Student: A cysteine, the residue L,D-transpeptidases use for catalysis, lies in a loop at the site on our target, a bacterial enzyme of that family. We have a 71-residue minibinder to go with it.

The target is: MANYTIDIKRGKDSGTLTYSGGVSVSTTCWWDPKRKIPARTYTGCSATTMATKKNSLGKPREAIFFPDVPGYKGIFIHMGTNAAWSDGCIVIAEAEIKKIYNDILPKDGKNVTVTVSDE

The starting binder is: QRERERLRREREFQLNLEMGDIMREEYGLSDNDIDYILHTTGKEFYRQVKDDRYLTLGNLFHYIYERVLNQ

Predicted starting complex, target first:
Amino acid sequence: MANYTIDIKRGKDSGTLTYSGGVSVSTTCWWDPKRKIPARTYTGCSATTMATKKNSLGKPREAIFFPDVPGYKGIFIHMGTNAAWSDGCIVIAEAEIKKIYNDILPKDGKNVTVTVSDE
Amino acid sequence: QRERERLRREREFQLNLEMGDIMREEYGLSDNDIDYILHTTGKEFYRQVKDDRYLTLGNLFHYIYERVLNQ
């Protein structure tokens, strides 16, 4: 059973998200400074689509869901190009979240580990 | 079949929008709370309901109410 990993290194106002699987992604990420999730490793995350939000093509937005974040509900990695897109989530460019989403199987598989660290 | 799965996913998305409106308007929940509930309890409902005749707002509401909102 494959387990996929995402690494997020947060700088002051932006960070770097990396993913290495069937494809490689290294991209800038942003977050909501009012909902900065703890720096730790989050297991059991899933590649999924958002329940009520749409992407640029009008389809459900591709995302990584964090099922268990202490003190926070509804945390995802999803599309966005700056902190203003982050309604409590971590955001990366749409093309990049689509690459990661498409590479991870099964969907909703609780098979993604996201490590968040501060630089 | 791919078309049936696509129509099922579109129906689920529409139900999520309607249930989200109820949770926001009637129960005052935040968008983050709604997204969490729909991605946990809501997905449990969809996973259990195999027969599309029971894929209804009333059944989704009852499922979420009994497990989350009646707390």

How do they meet?

Tutor: Every structure and outcome here is computed, not measured. The binder's first helix lies against the target loop around A51 and T52. Its second helix spans the target's strand residues T48, F65 and F76 and reaches R35 and D87, near that cysteine, C89. Each round makes a change to the parent, meaning the best design so far.

Student: For predicted binding, is N16→I, in the first helix, an upgrade or a downgrade?

Tutor: A large downgrade. N16 rests against the target's A51 and hydrogen-bonds to its backbone. Isoleucine's side chain cannot make that bond, which may be why the variant finds no reliable placement.

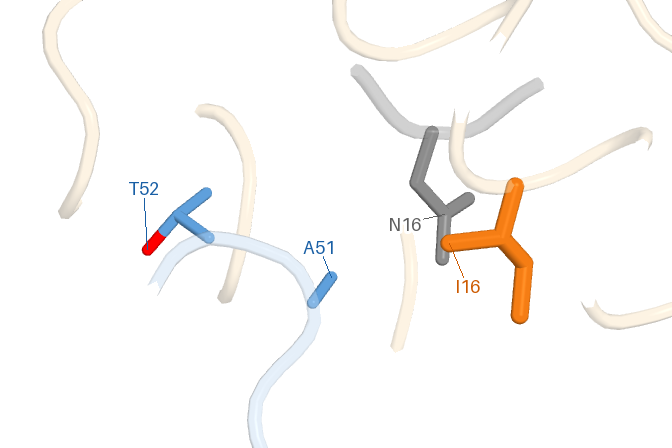
N16→I beside the target's A51 and T52, with the old side chain gray, the new one orange and target residues blue. In every panel, a dashed line is a polar contact in that particular model; the text goes by what most predictions agree on, which may be fewer bonds.

Student: Is predicted binding lost with N32→S, in the second helix?

Tutor: Yes, it declines. N32 lies against the target's R35 and hydrogen-bonds to it and to the D87 backbone. Serine keeps the R35 bond and finds the K73 backbone, but seems too short to reach D87.

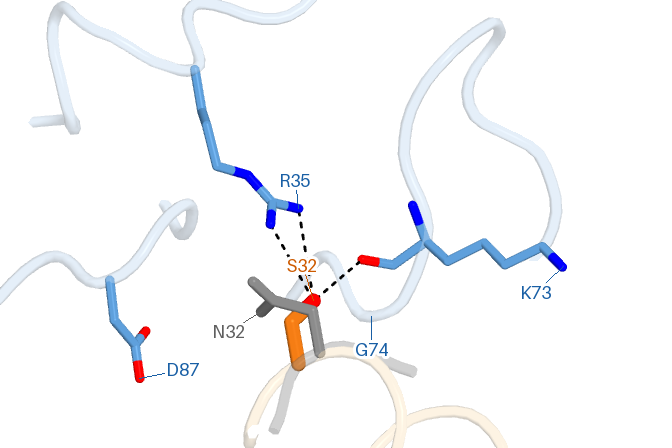
N32→S among the target's R35, K73, G74 and D87.

Student: Does H39→Q, further along that helix, give the target a stronger predicted partner?

Tutor: Yes, a stronger one. H39 sits against the target's T48, F65 and F76. Glutamine keeps both phenylalanine contacts and hydrogen-bonds to T48, so a flexible amide appears to suit this partly polar spot. Although the binder's N32 loses its hydrogen bonds, this becomes the parent.

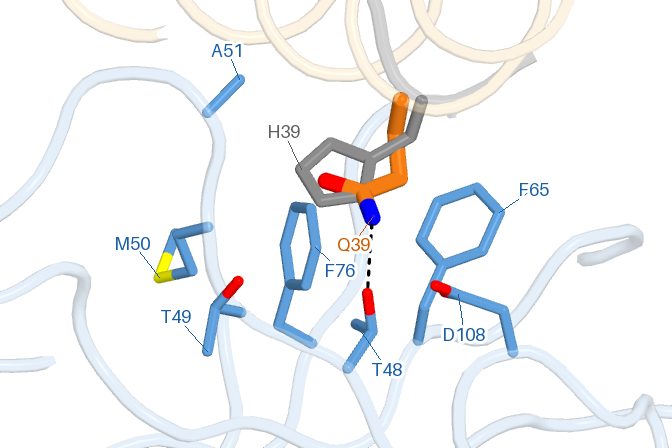
H39→Q with the target's T48, F65 and F76.

Student: What would you anticipate from F13→M, in the first helix?

Tutor: A decline in predicted binding. The F13 ring covers the target's A51 through K54, and P60. Methionine touches T49 instead, and the pose shifts: the binder's N16 and L17 lose the loop, while its D31 and I34 move onto it. The broad ring probably seats the first helix.

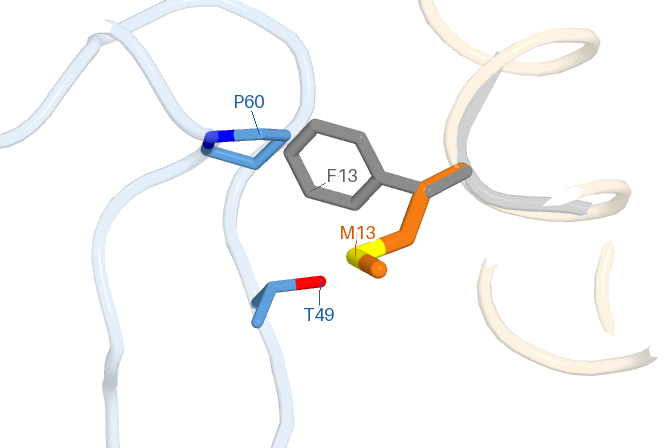
F13→M with the target's T49 and P60, the old binder laid onto the new pose.

Student: Is Q39→W a predicted upgrade or downgrade?

Tutor: A steep downgrade. Glutamine's fit against the target's T48, F65 and F76 gives way to an uncertain pose. Tryptophan might seem a good match for phenylalanines, but is probably too bulky here.

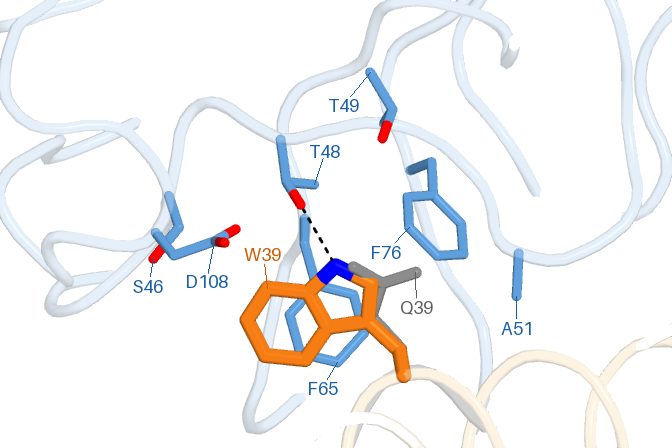
Q39→W near the target's T48, F65 and F76.

Student: Going small, is predicted binding lost with Q39→G?

Tutor: Yes, severely, and no dependable pose emerges. Glycine has no side chain to bond with the target's T48 or cover F65 and F76, and it may also loosen the helix.

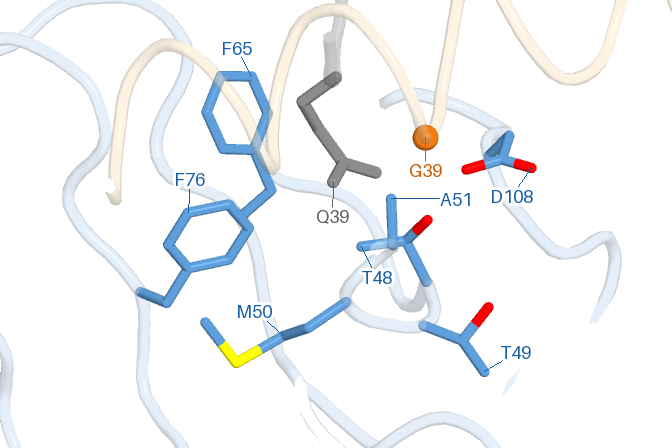
Q39→G facing the target's T48, F65 and F76.

Student: Does Q39→R make a stronger predicted partner than the parent?

Tutor: No, a far weaker one, again without a trustworthy pose. Arginine can donate hydrogen bonds, but it is longer than glutamine and charged, likely a poor fit against the target's phenylalanines.

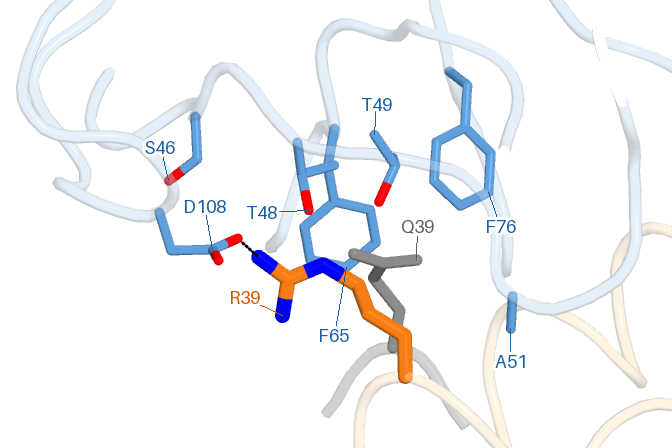
Q39→R alongside the target's T48, F65 and F76.

Student: What would you expect from N16→Q, which keeps the amide?

Tutor: A large decline in predicted binding, with the binder's placement left unclear. The extra carbon presumably carries the amide past the spot where asparagine meets the target's A51 backbone. Length seems to matter as well as chemistry.

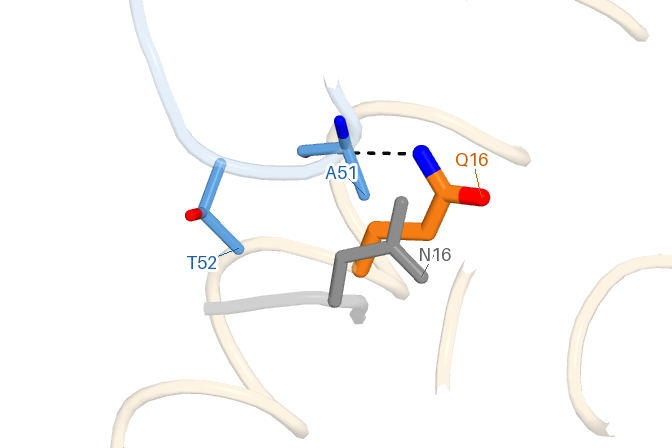
N16→Q next to the target's A51 and T52.

Student: Is N32→L an upgrade or a downgrade in the predictions?

Tutor: A major downgrade. In this parent, N32 only grazes the target's R35, K73, G74 and D87, and leucine does the same. Elsewhere, the binder's D35 leaves F76 and its Q39 gains a bond to the A51 backbone. These shifts hardly explain the size of the drop, though a greasy side chain may sit badly in such polar surroundings.

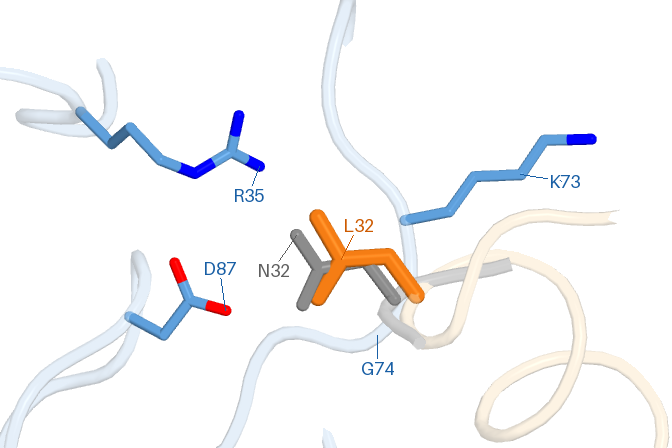
N32→L amid the target's R35, K73, G74 and D87.

Student: Is predicted binding lost with N32→H?

Tutor: No, it's gained. Where asparagine only skims the surface, histidine settles against the target's R35 and D87 and hydrogen-bonds to the D87 backbone. A polar, mostly uncharged ring seems to bridge the gap well. The parent now carries H32 and Q39.

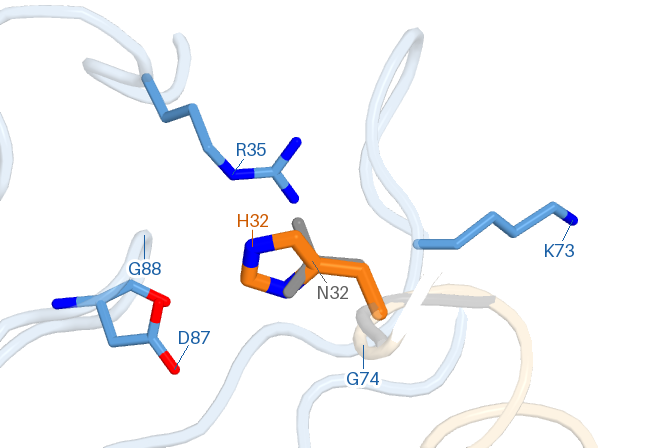
N32→H with the target's R35, D87 and G88.

Student: Does H32→K give the target a stronger predicted partner?

Tutor: No, a much weaker one. Lysine keeps histidine's contacts and adds a salt bridge to the target's D87 and a bond to the G74 backbone. But its positive charge lands near the target's R35, and the binder's D35 comes off F76. Repulsion plausibly outweighs the additions.

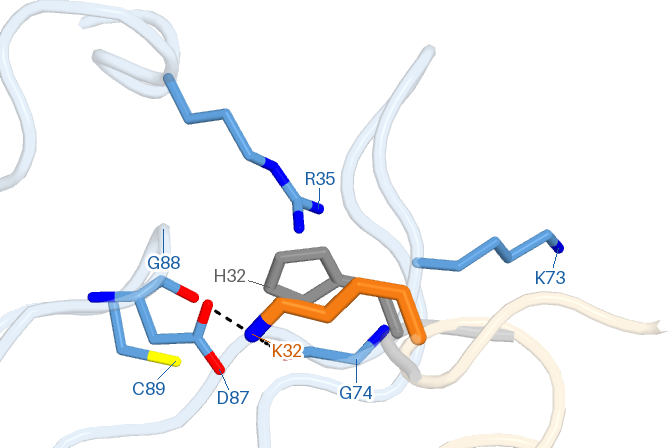
H32→K near the target's R35, G74 and D87.

Student: What do you anticipate from K43→A, later in the second helix?

Tutor: Essentially no difference in predicted binding. K43 forms a salt bridge with the target's D108 and hydrogen-bonds to T48 and the T49 backbone. Alanine makes no lasting contact, while the binder's H32 picks up the G74 backbone. Perhaps lysine's bonds are worth little more than those it would make with water. The parent keeps K43.

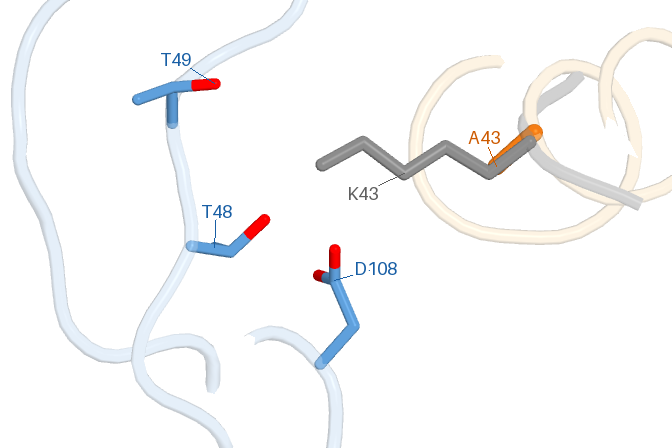
K43→A opposite the target's T48, T49 and D108.

Student: Is H32→S a predicted upgrade or downgrade?

Tutor: A downgrade. Serine gives up histidine's hold on the target's R35 and D87 and merely brushes K73 and G74. As before, it looks too short.

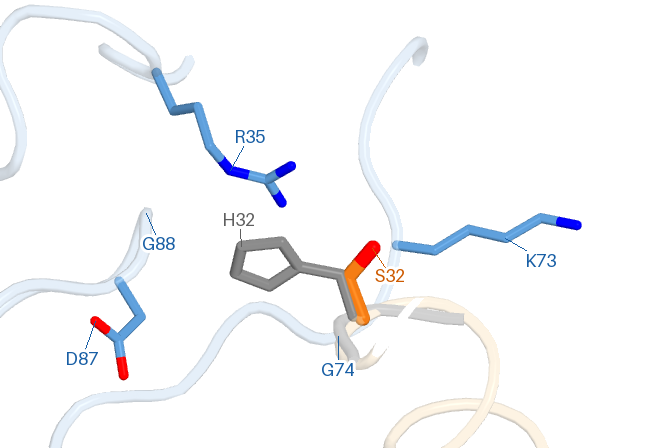
H32→S with the target's R35, K73, G74 and D87.

Student: Is predicted binding lost with N16→Y?

Tutor: Yes, it falls sharply, and no convincing pose remains. Tyrosine's hydroxyl sits at the end of a large ring, unlikely to reproduce asparagine's close bond to the target's A51 backbone. Together with isoleucine and glutamine, this suggests a tight spot for a short polar group.

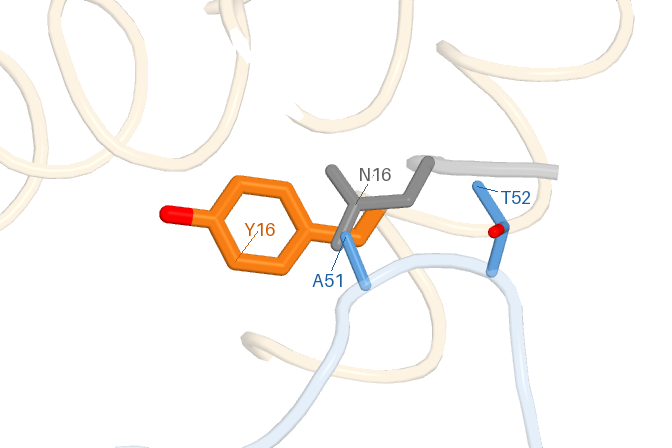
N16→Y by the target's A51 and T52.

Student: Does the binder's D35→E, in the second helix, make a stronger predicted partner?

Tutor: Yes, a stronger one. Aspartate hydrogen-bonds to the target's T52, pairs with K53 and touches F76. Glutamate keeps the T52 and F76 contacts, lies against M50 and A51, and bonds to the backbone of A51 and T52. Its extra reach apparently lets the acid nestle into the loop.

The binder's D31 takes over the K53 salt bridge. Its H32 gains the G74 backbone but leaves the target's R35, and its Q39 loses the T48 bond. E35 joins H32 and Q39 in the parent.

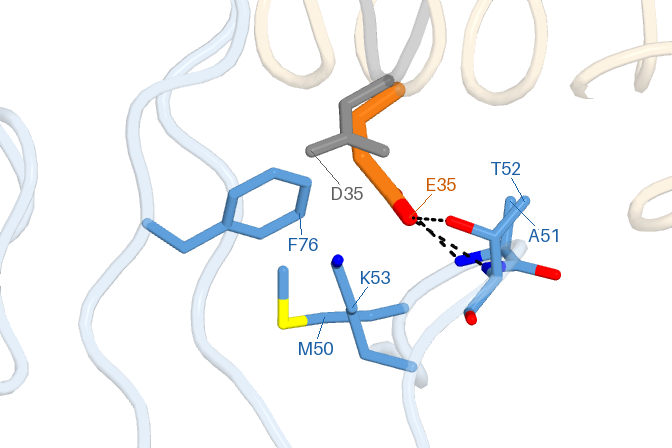
D35→E with the target's M50, A51, T52, K53 and F76.

Student: What outcome would you expect from Q39→F?

Tutor: A large decline in predicted binding. Q39 now hydrogen-bonds to the target's T49 backbone. Phenylalanine touches T48, F65 and F76 but cannot make that bond. The binder's H32 also loses its G74 bond and its close fit on D87, and L38 leaves A51, so the ring may be nudging the helix out of place.

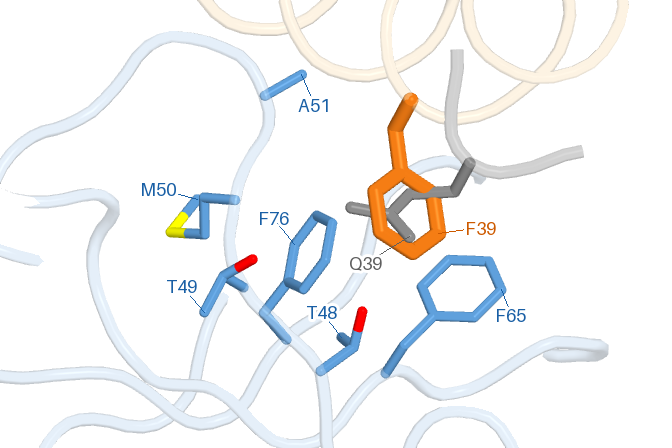
Q39→F among the target's T48, T49, F65 and F76.

Student: Is the binder's E35→R a predicted upgrade or downgrade?

Tutor: A severe downgrade, with no credible pose. Glutamate accepts hydrogen bonds from the target's A51 and T52. Arginine is a donor, and would bring a bulky positive group near K53, so it likely mismatches the loop in both respects.

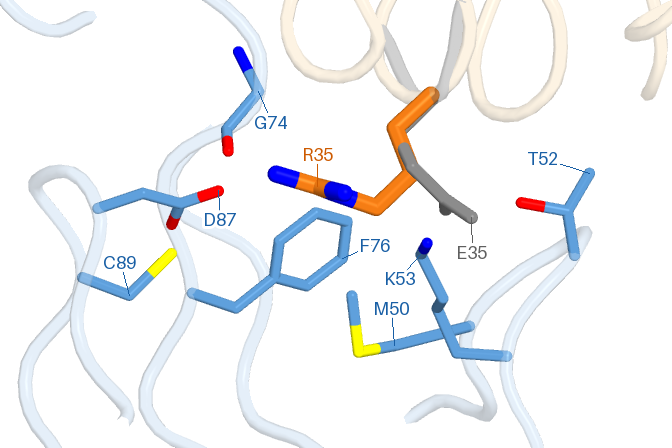
The binder's E35→R laid onto the parent's pose, with the target's M50, T52, K53 and F76.

Student: Is predicted binding lost with L38→Y, in the same helix?

Tutor: Yes, it declines. Leucine rests on the target's A51, and tyrosine extends to T52 as well. The binder's Q39 regains its T48 bond, but T40 lifts off F65. The contacts give no clear cause, though the larger ring may tilt the helix.

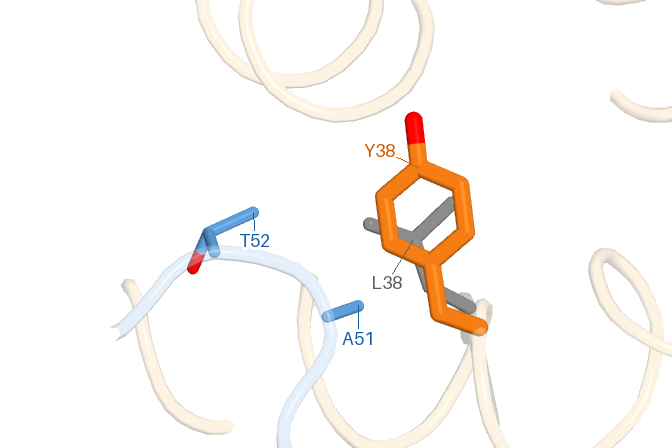
L38→Y against the target's A51 and T52.

Student: Does Y36→R, also in that helix, give the target a stronger predicted partner?

Tutor: No, a far weaker one. Y36 lies against the target's F65 and K73. Arginine loses F65 and puts its charge beside the positive K73. Both probably hurt, and the binder's H32 returning to the target's R35 does not compensate.

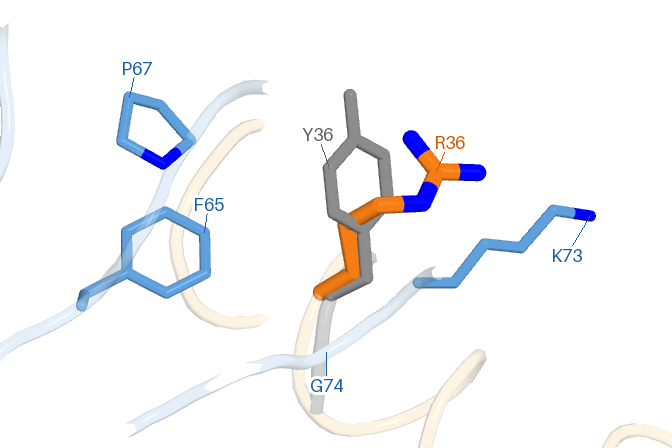
Y36→R near the target's F65, P67 and K73.

Student: Which design comes out best overall?

Tutor: The one with H39→Q, N32→H and D35→E. It is predicted to bind far better than the start, with a confidently modelled interface.

Its sequence is: QRERERLRREREFQLNLEMGDIMREEYGLSDHDIEYILQTTGKEFYRQVKDDRYLTLGNLFHYIYERVLNQ

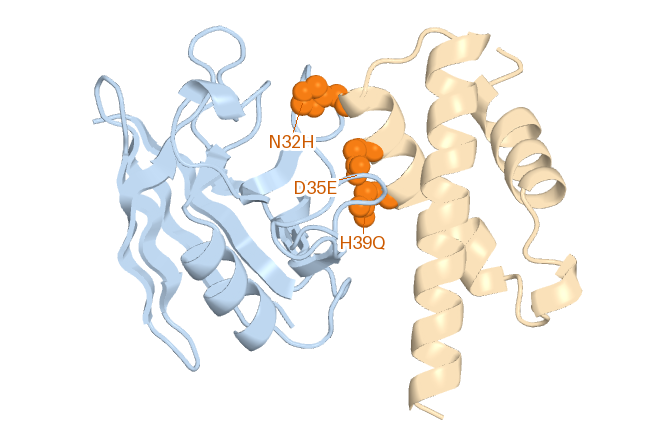
The whole final complex, target pale blue and binder pale orange, with side chains that differ from the start as orange spheres.

Student: So what does this target want from a binder?

Tutor: The predictions favor a close hold on the target's loop around A51 and T52. From the binder, that takes a broad ring at F13, a short amide at N16, an acid with enough reach at E35 and a compact nonpolar side chain at L38.

Over the target's F65 and F76, they favor the binder's Q39, a medium-sized neutral side chain that can also hydrogen-bond, with aromatic Y36 covering F65 and K73. Near the target's D87 they favor H32, a polar ring that reaches the backbone. The binder's K43 appears dispensable despite its salt bridge.

They argue against positive charges at binder positions 32, 35, 36 and 39, leucine or serine at 32, bulky rings at 16, 38 and 39, and glycine at 39. Extra contacts alone are a poor guide here, because the favored side chains match the target in length, charge and hydrogen bonding.